# Design review: an antibody Fv against a Bordetella DUF1488 family protein

The target was a DUF1488 family protein from Bordetella.

Target sequence: MFDETARFSPNPKGVAFAFDDRGGDPCVGWVSVDALAELMGKDLSQSEALAAYEKHFCRIHAIVERKISVSQGSRVFVEDLFGA

Starting Fv, numbered sequentially along each chain (H: heavy, L: light): VH: EVQLQESGPSLVKPSQTLSLTCSVTGDSVTSGYWSWIRKFPGNKLEYMGYIDSGGDTFYHPSLKSRISITRDTSKNQYYLQLNSVTTEDTATYYCARISKNYWGQGTSVTVSS VL: DIVLTQSPATLSVTPGDSVSLSCRASQSVSSRLHWYQQKSHESPRLLIKYASTSLSGIPSRFSGSGSGTDFTLSINSVETEDFGMYFCQQVHGAHWTFGGGTKLEIK

Predicted complex (target, then binder):
């Protein structure tokens, strides 16, 4: 289920969202507007970025969980969309 | 046993930067979420932010323009920097690994001319 | 911002009494509500995470319940070591806040 409290976060531009890591710790993840634009194939407004997060949250959350498990942080950038 | 200890100045002048160090022994600062919390006079708590295992930070939105949390993994320390302090930043500051209940003893910081 | 209102502000009890401390959120936080204890001259400690999950080493007399906007910390048979401050914290979204606290004191 996507995080309905997700918010646009400027500087840098992205969407911040709540999740729990595998250890049960509360966390705040983040996905760049550029990564969301890559998923959508177009430039995005602020409201479109929130909608793109909601549309793709399963993939975004899976990337965050994987990055945390290998100590690579909780932020999703364009390059993370193409990693193994 | 895991131990956390805050260190830094007890008195800071308004408009200056407050800089605190949390020294960690018994666990790595890269092994989870390492937080700063402060307690104001009058028993009010504020969650300030954390640094995660990968070095990414989360900050309370009201502090985002003034706060920086960093770490030095070779020293096993993490740091709080709070810019442009006012008397309203007078508080006891705690470093913590909250989900494991590892807490520093707290350090009292007064912001005063 | 989500405001957490704790009541009562002060609760005076005799050891052996059972008590309930209330935390009410201004909007739903689901179950993303934690409870902390802070005794005089000590650091805070986390007692209950996610409304009802006790941390390791927390005495079984502490329990939490609730979801949405209404949460309760229960202490069955208060012991002398339990006196101090109790705070709730919500971790819903990206703006984590604490309640104002309840002081548990000896009657």
């Amino acid at each position: 289920m996507f995080d309905e409290t997700a918010r646009f976060s400027p500087n840098p531009k992205g969407v911040a969202f709540a999740f729990d890591d595998r250890g049960g710790d509360p966390c705040v993840g983040w996905v760049s507007v550029d990564a969301l634009a890559e998923l959508m194939g177009k430039d995005l407004s602020q409201s479109e970025a929130l909608a793109a997060y909601e549309k793709h949250f399963c993939r975004i959350h899976a990337i965050v969980e994987r990055k945390i498990s290998v100590s690579q942080g909780s932020r999703v950038f364009v390059e993370d969309l193409f990693g193994a | 046993e895991v131990q956390l200890q805050e260190s830094g100045p007890s008195l800071v002048k308004p408009s200056q930067t407050l800089s605190l160090t949390c020294s960690v022994t018994g666990d790595s600062v890269t092994s989870g979420y390492w937080s700063w919390i402060r307690k104001f006079p009058g028993n009010k708590l504020e969650y300030m932010g954390y640094i995660d295992s990968g070095g990414d930070t989360f900050y309370h939105p009201s502090l985002k323009s003034r706060i920086s949390i960093t770490r030095d993994t070779s020293k096993n320390q993490y740091y709080l920097q709070l810019n442009s302090v006012t008397t309203e930043d007078t508080a006891t500051y705690y470093c913590a690994r909250i989900s494991k209940n590892y807490w520093g003893q707290g350090t009292s910081v007064t912001v005063s001319s | 911002d989500i405001v957490l209102t704790q009541s009562p502000a002060t609760l005076s009890v005799t050891p052996g009494d059972s008590v309930s401390l209330s935390c009410r959120a201004s909007q739903s936080v689901s179950s993303r509500l934690h409870w902390y204890q802070q005794k005089s001259h000590e650091s805070p400690r986390l007692l209950i995470k996610y409304a009802s999950t006790s941390l390791s080493g927390i005495p079984s007399r502490f329990s939490g319940s609730g979801s949405g906007t209404d949460f309760t910390l229960s202490i069955n048979s208060v012991e002398t070591e339990d006196f101090g401050m109790y705070f709730c914290q919500q971790v819903h979204g990206a703006h984590w806040t604490f309640g104002g606290g309840t002081k548990l004191e000896i009657k």

All structures were computed, and every effect on binding was judged from a model's assessment of the predicted interface, not measured.

## L:G93V

The edit L:G93V, in CDR-L3, was predicted to be helpful. Glycine had only grazed target T5, A18 and V28, whereas valine packed against T5 and R7, and this added surface may explain the gain. Elsewhere, H:D56 gained a salt bridge to target R75, while H:T57 lost its backbone hydrogen bond to that residue. This mutant became the template, the design on which further edits were made.

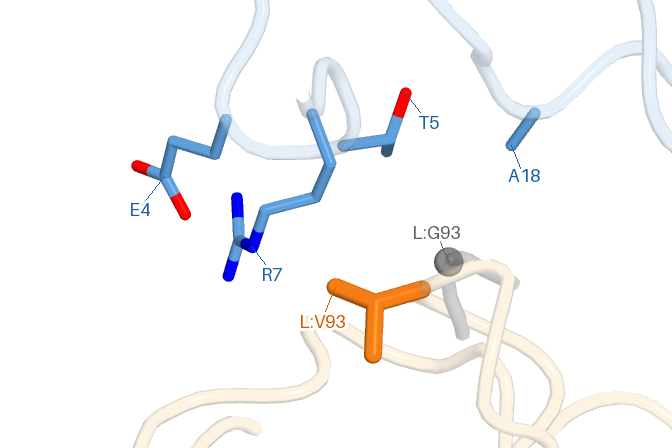
L:G93V beside target E4, T5, R7 and A18, with the old side chain in gray, the new one in orange and target residues in blue. These views use one predicted model apiece and draw its polar contacts as dashes; the description keeps to bonds found in a majority of the models.

## H:Y33F, H:Y50F, H:F58N and L:R32S

Combining H:Y33F in CDR-H1, H:Y50F and H:F58N in CDR-H2, and L:R32S in CDR-L1 made the Fv far less likely to bind, by the model. In the template, H:Y33 had hydrogen-bonded to target D21 and H:Y50 to the backbone of target V28. H:F58 had packed against V28, and L:R32 had formed a salt bridge with target D20. The edits removed the groups responsible, and the mutant could not be placed reliably. No single edit could be blamed.

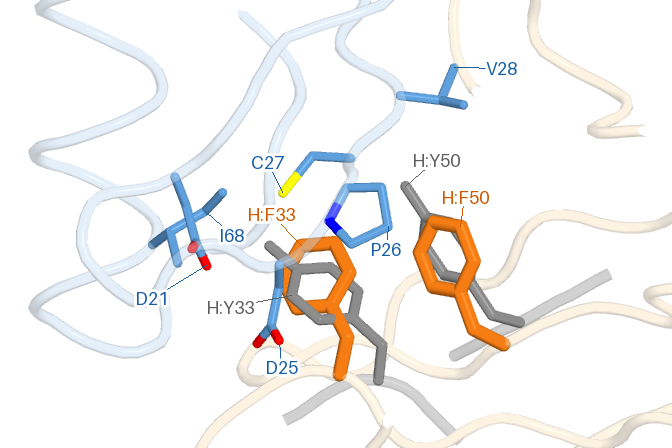
H:Y33F and H:Y50F with target D21, D25, P26, C27, V28 and I68.

## L:A94R

With L:A94R in CDR-L3, the mutant scored far below the template. Alanine had made only light contact with target A16 and V28, and arginine yielded no dependable complex. A long, charged side chain probably suited these nonpolar neighbors poorly, especially with target R7 nearby.

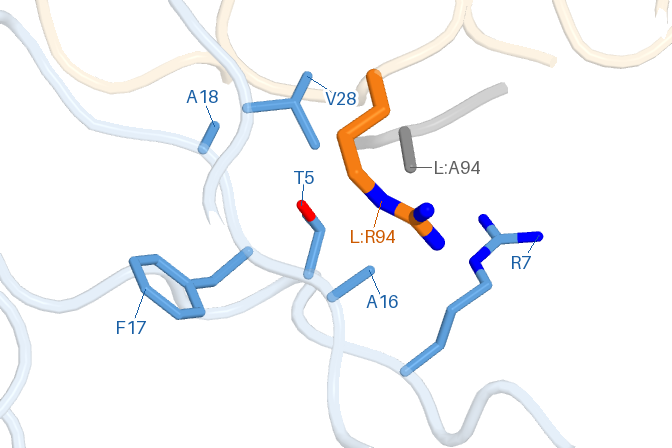
L:A94R with target R7, A16, F17, A18 and V28.

## L:Y50L, L:H92Y, L:V93G and L:A94L

Together, L:Y50L in CDR-L2 and L:H92Y, L:V93G and L:A94L in CDR-L3 were predicted to boost binding. Reaching further than alanine, L:L94 lay against target R7, A16, F17, A18 and V28. The other edits shed contacts. L:L50 lost tyrosine's hydrogen bonds to target D20 and the G24 backbone, L:Y92 kept target T5 but not E4, and the restored L:G93 gave up valine's packing.

The heavy chain gained hydrogen bonds to target S74 and R75, while H:Y33, H:R97 and H:S99 lost interactions with target D25. Leucine's coverage of a largely nonpolar patch plausibly outweighed the losses, although that edit was not isolated. This mutant became the template, undoing L:G93V.

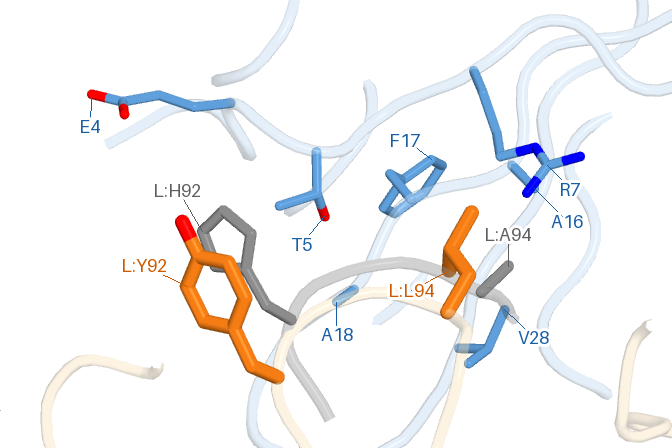
L:A94L and L:H92Y with target E4, T5, R7, A16, F17, A18 and V28.

## H:G54D

The CDR-H2 edit H:G54D was predicted to be very harmful. Glycine had skimmed the target loop of S71, Q72 and G73, and with aspartate the model found no convincing arrangement. The position may have lacked room for a side chain, or needed a backbone shape that glycine adopts most easily.

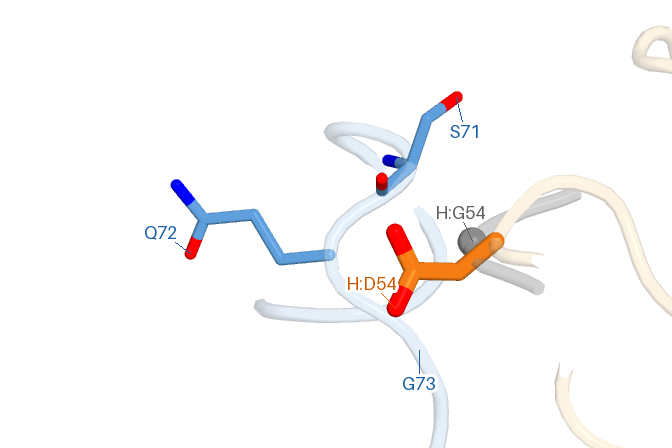
H:G54D with target S71, Q72 and G73.

## H:G54S

Serine at the same position, H:G54S, scored far below the template. It added packing against target Q72 and a hydrogen bond to the G73 backbone. However, H:Y33 lost its hold on target D21, and H:Y50 no longer packed against target C27. Accommodating even a small side chain here apparently cost contacts elsewhere.

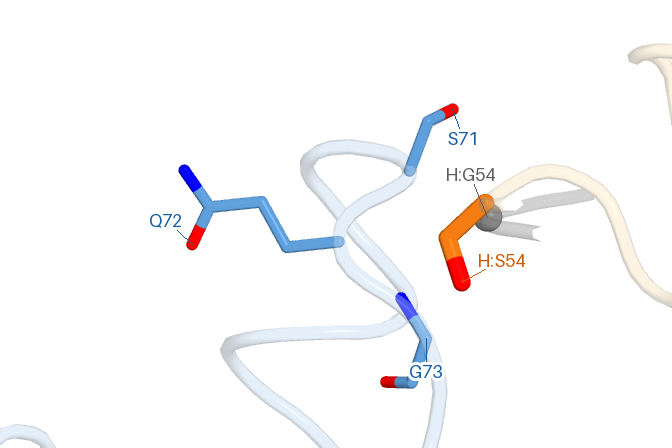
H:G54S with target S71, Q72 and G73.

## L:L94E

In CDR-L3, L:L94E was predicted to diminish binding sharply. Leucine had covered the patch around target A16, A18 and V28, whereas the glutamate mutant had no trustworthy placement. Glutamate could in principle have paired with target R7, but burying a charge against nonpolar residues probably cost more.

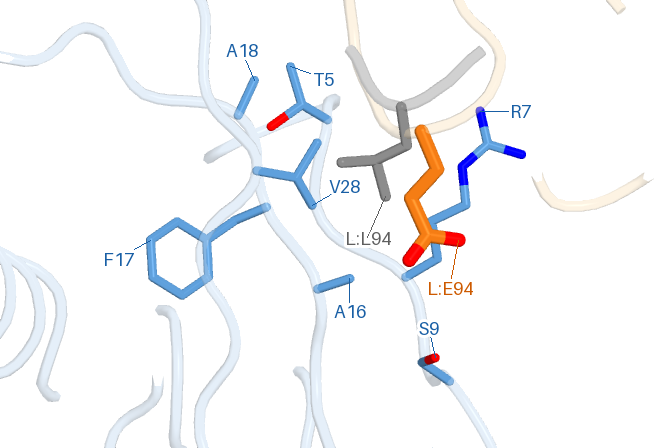
L:L94E with target R7, S9, A16, F17, A18 and V28.

## L:L94K

The opposite charge, L:L94K, left the Fv much less likely to bind, by the model. Leucine's packing was removed, and again no reliable complex emerged. Since arginine, glutamate and lysine all fared badly, the patch seemed to disfavor charge of either sign.

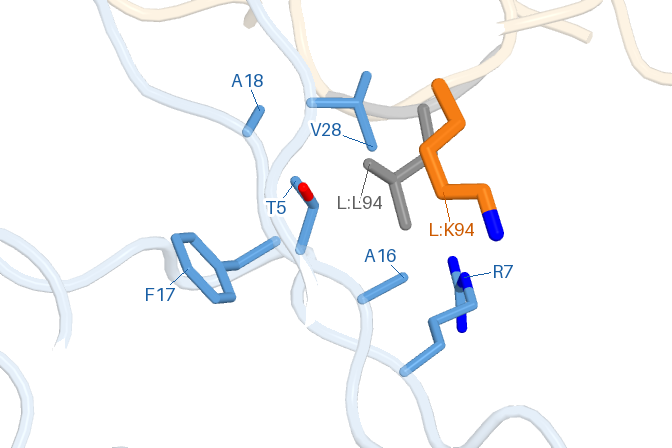
L:L94K with target R7, A16, F17, A18 and V28.

## H:V29I, H:G54S, L:L94F and L:W96L

A mutant carrying H:V29I, H:G54S, L:L94F and L:W96L scored far below the template. In CDR-L3, L:F94 reached the same target residues as leucine, but L:L96 kept only target P26, where tryptophan had also met C27. H:I29 in CDR-H1, like valine, made no consistent contact, and H:S54 pressed against target Q72.

The Fv shifted, gaining contacts with target D25 and P26 but losing hydrogen bonds to D21 and S74. Because H:G54S alone had been predicted to be very harmful, this result said little about phenylalanine.

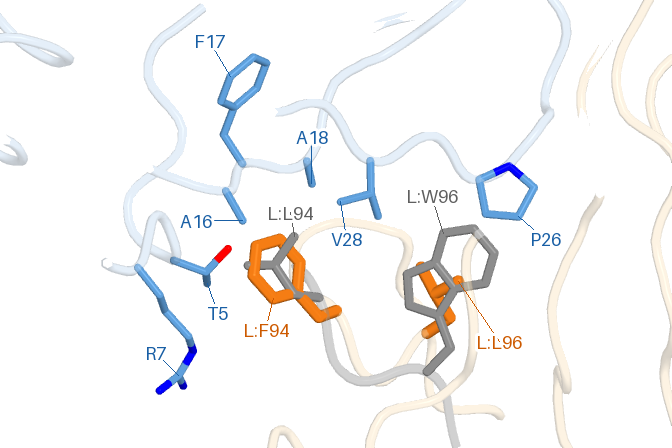
L:L94F and L:W96L with target R7, A16, F17, A18, P26 and V28.

## H:V29I, H:Y33Q, L:L94I and L:W96L

The combination of H:V29I, H:Y33Q, L:L94I and L:W96L was predicted to be strongly harmful. H:Q33 traded tyrosine's contacts with target D21 and C27 for D25 and the P26 backbone. L:I94 missed target A16, L:L96 missed C27, and H:I29 again had no lasting contact. H:R97 and H:S99 bonded to target D25 again, while CDR-H2 lost contacts with target C27, G73 and S74. Removing two aromatic rings beside C27 may have loosened the interface, though the edits' effects could not be separated.

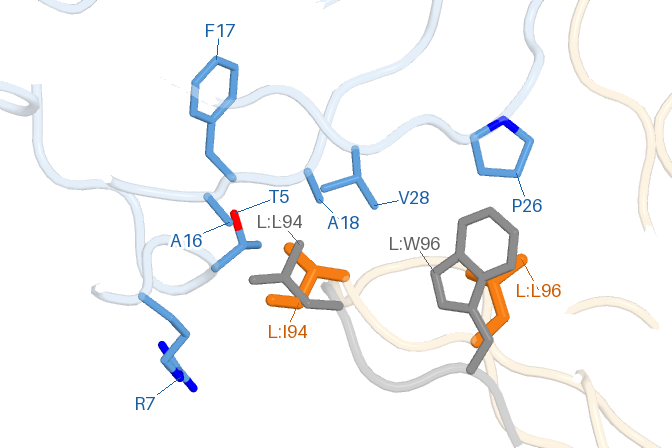
L:L94I and L:W96L with target R7, A16, F17, A18, P26 and V28.

## H:T30N

The CDR-H1 edit H:T30N was predicted to be harmless, scoring about level with the template. Threonine and asparagine each only brushed target S71, suggesting a peripheral position. The edit was not carried forward.

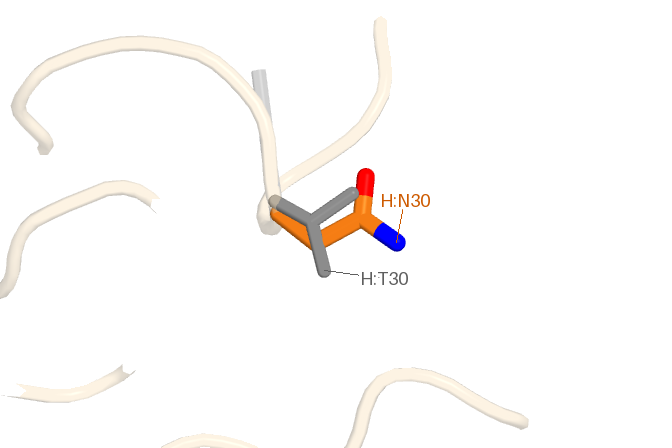
H:T30N, with no target residue close enough to be drawn.

## H:S99N, L:H34L, L:Y92I and L:L94M

Predicted binding was greatly diminished by H:S99N in CDR-H3, L:H34L in CDR-L1, and L:Y92I and L:L94M in CDR-L3. Where serine had scarcely reached target D25, H:N99 hydrogen-bonded to it and to the backbones of target G23 and G24. L:L34 still grazed target P26, and L:I92 still met target T5. L:M94, however, retained only target A16 from leucine's patch, and heavy-chain hydrogen bonds to target D21, S74 and the R75 backbone disappeared. The new bonds apparently did not compensate.

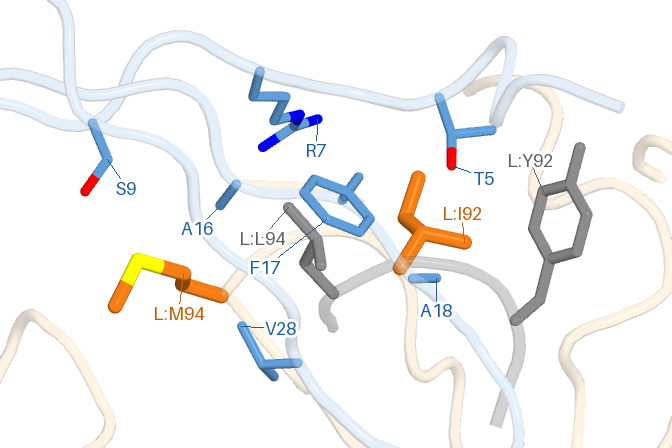
L:L94M and L:Y92I with target T5, R7, A16, F17, A18 and V28.

## H:Y50L

The CDR-H2 mutant H:Y50L scored below the template. Tyrosine had packed against target C27 and hydrogen-bonded to the V28 backbone, whereas leucine, lacking the ring and hydroxyl, only packed against V28. H:Y33 also left target D21 for V28, suggesting that H:Y50 had helped keep neighboring contacts aligned.

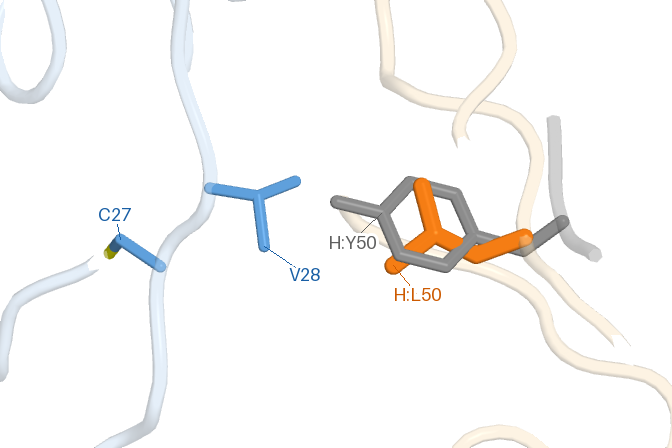
H:Y50L with target C27 and V28.

## H:R97N

With H:R97N in CDR-H3, the Fv was far more likely to bind, by the model. Arginine had lost its salt bridge to target D25 when this template arose, and neither it nor asparagine contacted the target consistently. H:D56 and H:T57 lost hydrogen bonds to target R75, so the contacts did not explain the gain. This mutant became the template.

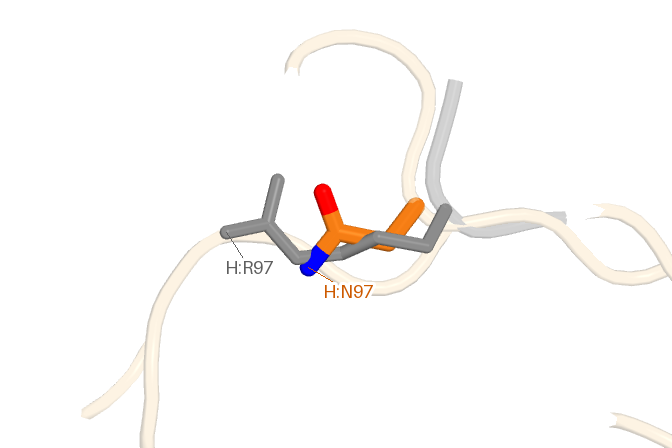
H:R97N, with no target residue close enough to be drawn.

## L:V91W, L:Y92H, L:L94I and L:H95L

Reworking CDR-L3 with L:V91W, L:Y92H, L:L94I and L:H95L was predicted to be very harmful. L:W91 and L:H92 kept their predecessors' packing against target P26 and T5 respectively, and L:L95 still only skimmed target R7. L:I94 lost target A16 and F17, while CDR-H2 lost contacts with target I68, S71 and S74. Tryptophan's bulk or isoleucine's branching may have disturbed the fit, but neither was tested alone.

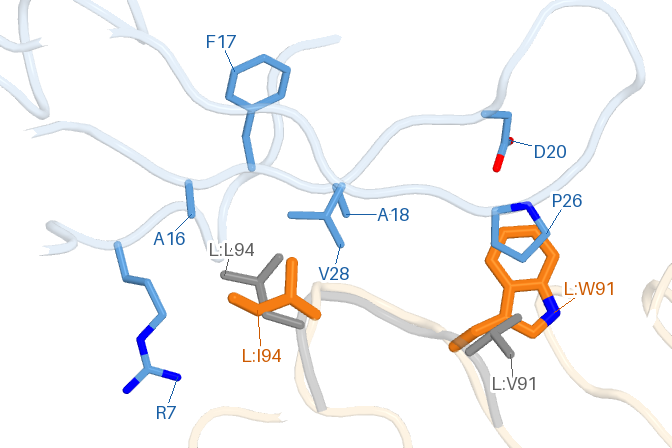
L:L94I and L:V91W with target R7, A16, F17, A18, D20, P26 and V28.

## H:G54L

In CDR-H2, H:G54L scored far below the template. Glycine had sat lightly against target S71, Q72 and G73, and leucine left the complex unresolved. Charged, polar and nonpolar replacements had all fared badly, pointing to space or backbone shape as the likely constraint.

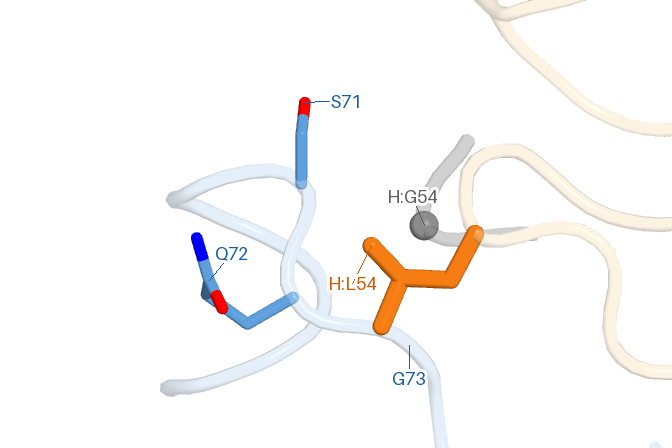
H:G54L with target S71, Q72 and G73.

## Final design: H:R97N, L:Y50L, L:H92Y and L:A94L

The best design was the H:R97N mutant, which also carried L:Y50L, L:H92Y and L:A94L. It scored far above the starting Fv, and its interface was predicted with confidence.

Final Fv: VH: EVQLQESGPSLVKPSQTLSLTCSVTGDSVTSGYWSWIRKFPGNKLEYMGYIDSGGDTFYHPSLKSRISITRDTSKNQYYLQLNSVTTEDTATYYCANISKNYWGQGTSVTVSS VL: DIVLTQSPATLSVTPGDSVSLSCRASQSVSSRLHWYQQKSHESPRLLIKLASTSLSGIPSRFSGSGSGTDFTLSINSVETEDFGMYFCQQVYGLHWTFGGGTKLEIK

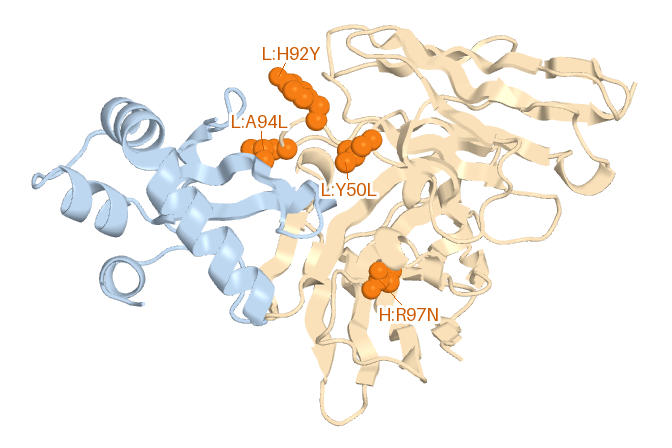
The whole final complex, with the target in pale blue, the binder in pale orange and side chains that differ from the start as orange spheres.

## What the predictions favored

The predictions favored leucine at L:94, spread across target R7, A16, F17, A18 and V28. Charged residues there were strongly disfavored, while phenylalanine, isoleucine and methionine appeared only in poorly scoring combinations and remained untested alone. Around target P26, C27 and V28, the preferred design kept the aromatic H:Y33, H:Y50, H:F58 and L:W96 alongside L:V91, with the tyrosines hydrogen-bonding to target D21 and the V28 backbone.

Beside the target loop from S71 to R75, the model preferred glycine at H:54, leaving the contacts to the polar H:D52, H:S53 and H:D56. Salt bridges joined H:D56 to target R75, L:R32 to target D20 and framework L:K49 to target D25, though none was tested separately. At H:97, asparagine was much preferred to an arginine with no target partner.

The predictions argued against charge at L:94, a side chain at H:54 and removal of the central aromatics. They also disfavored mutants that gained contacts around target D25 while giving up those at D21 or S74.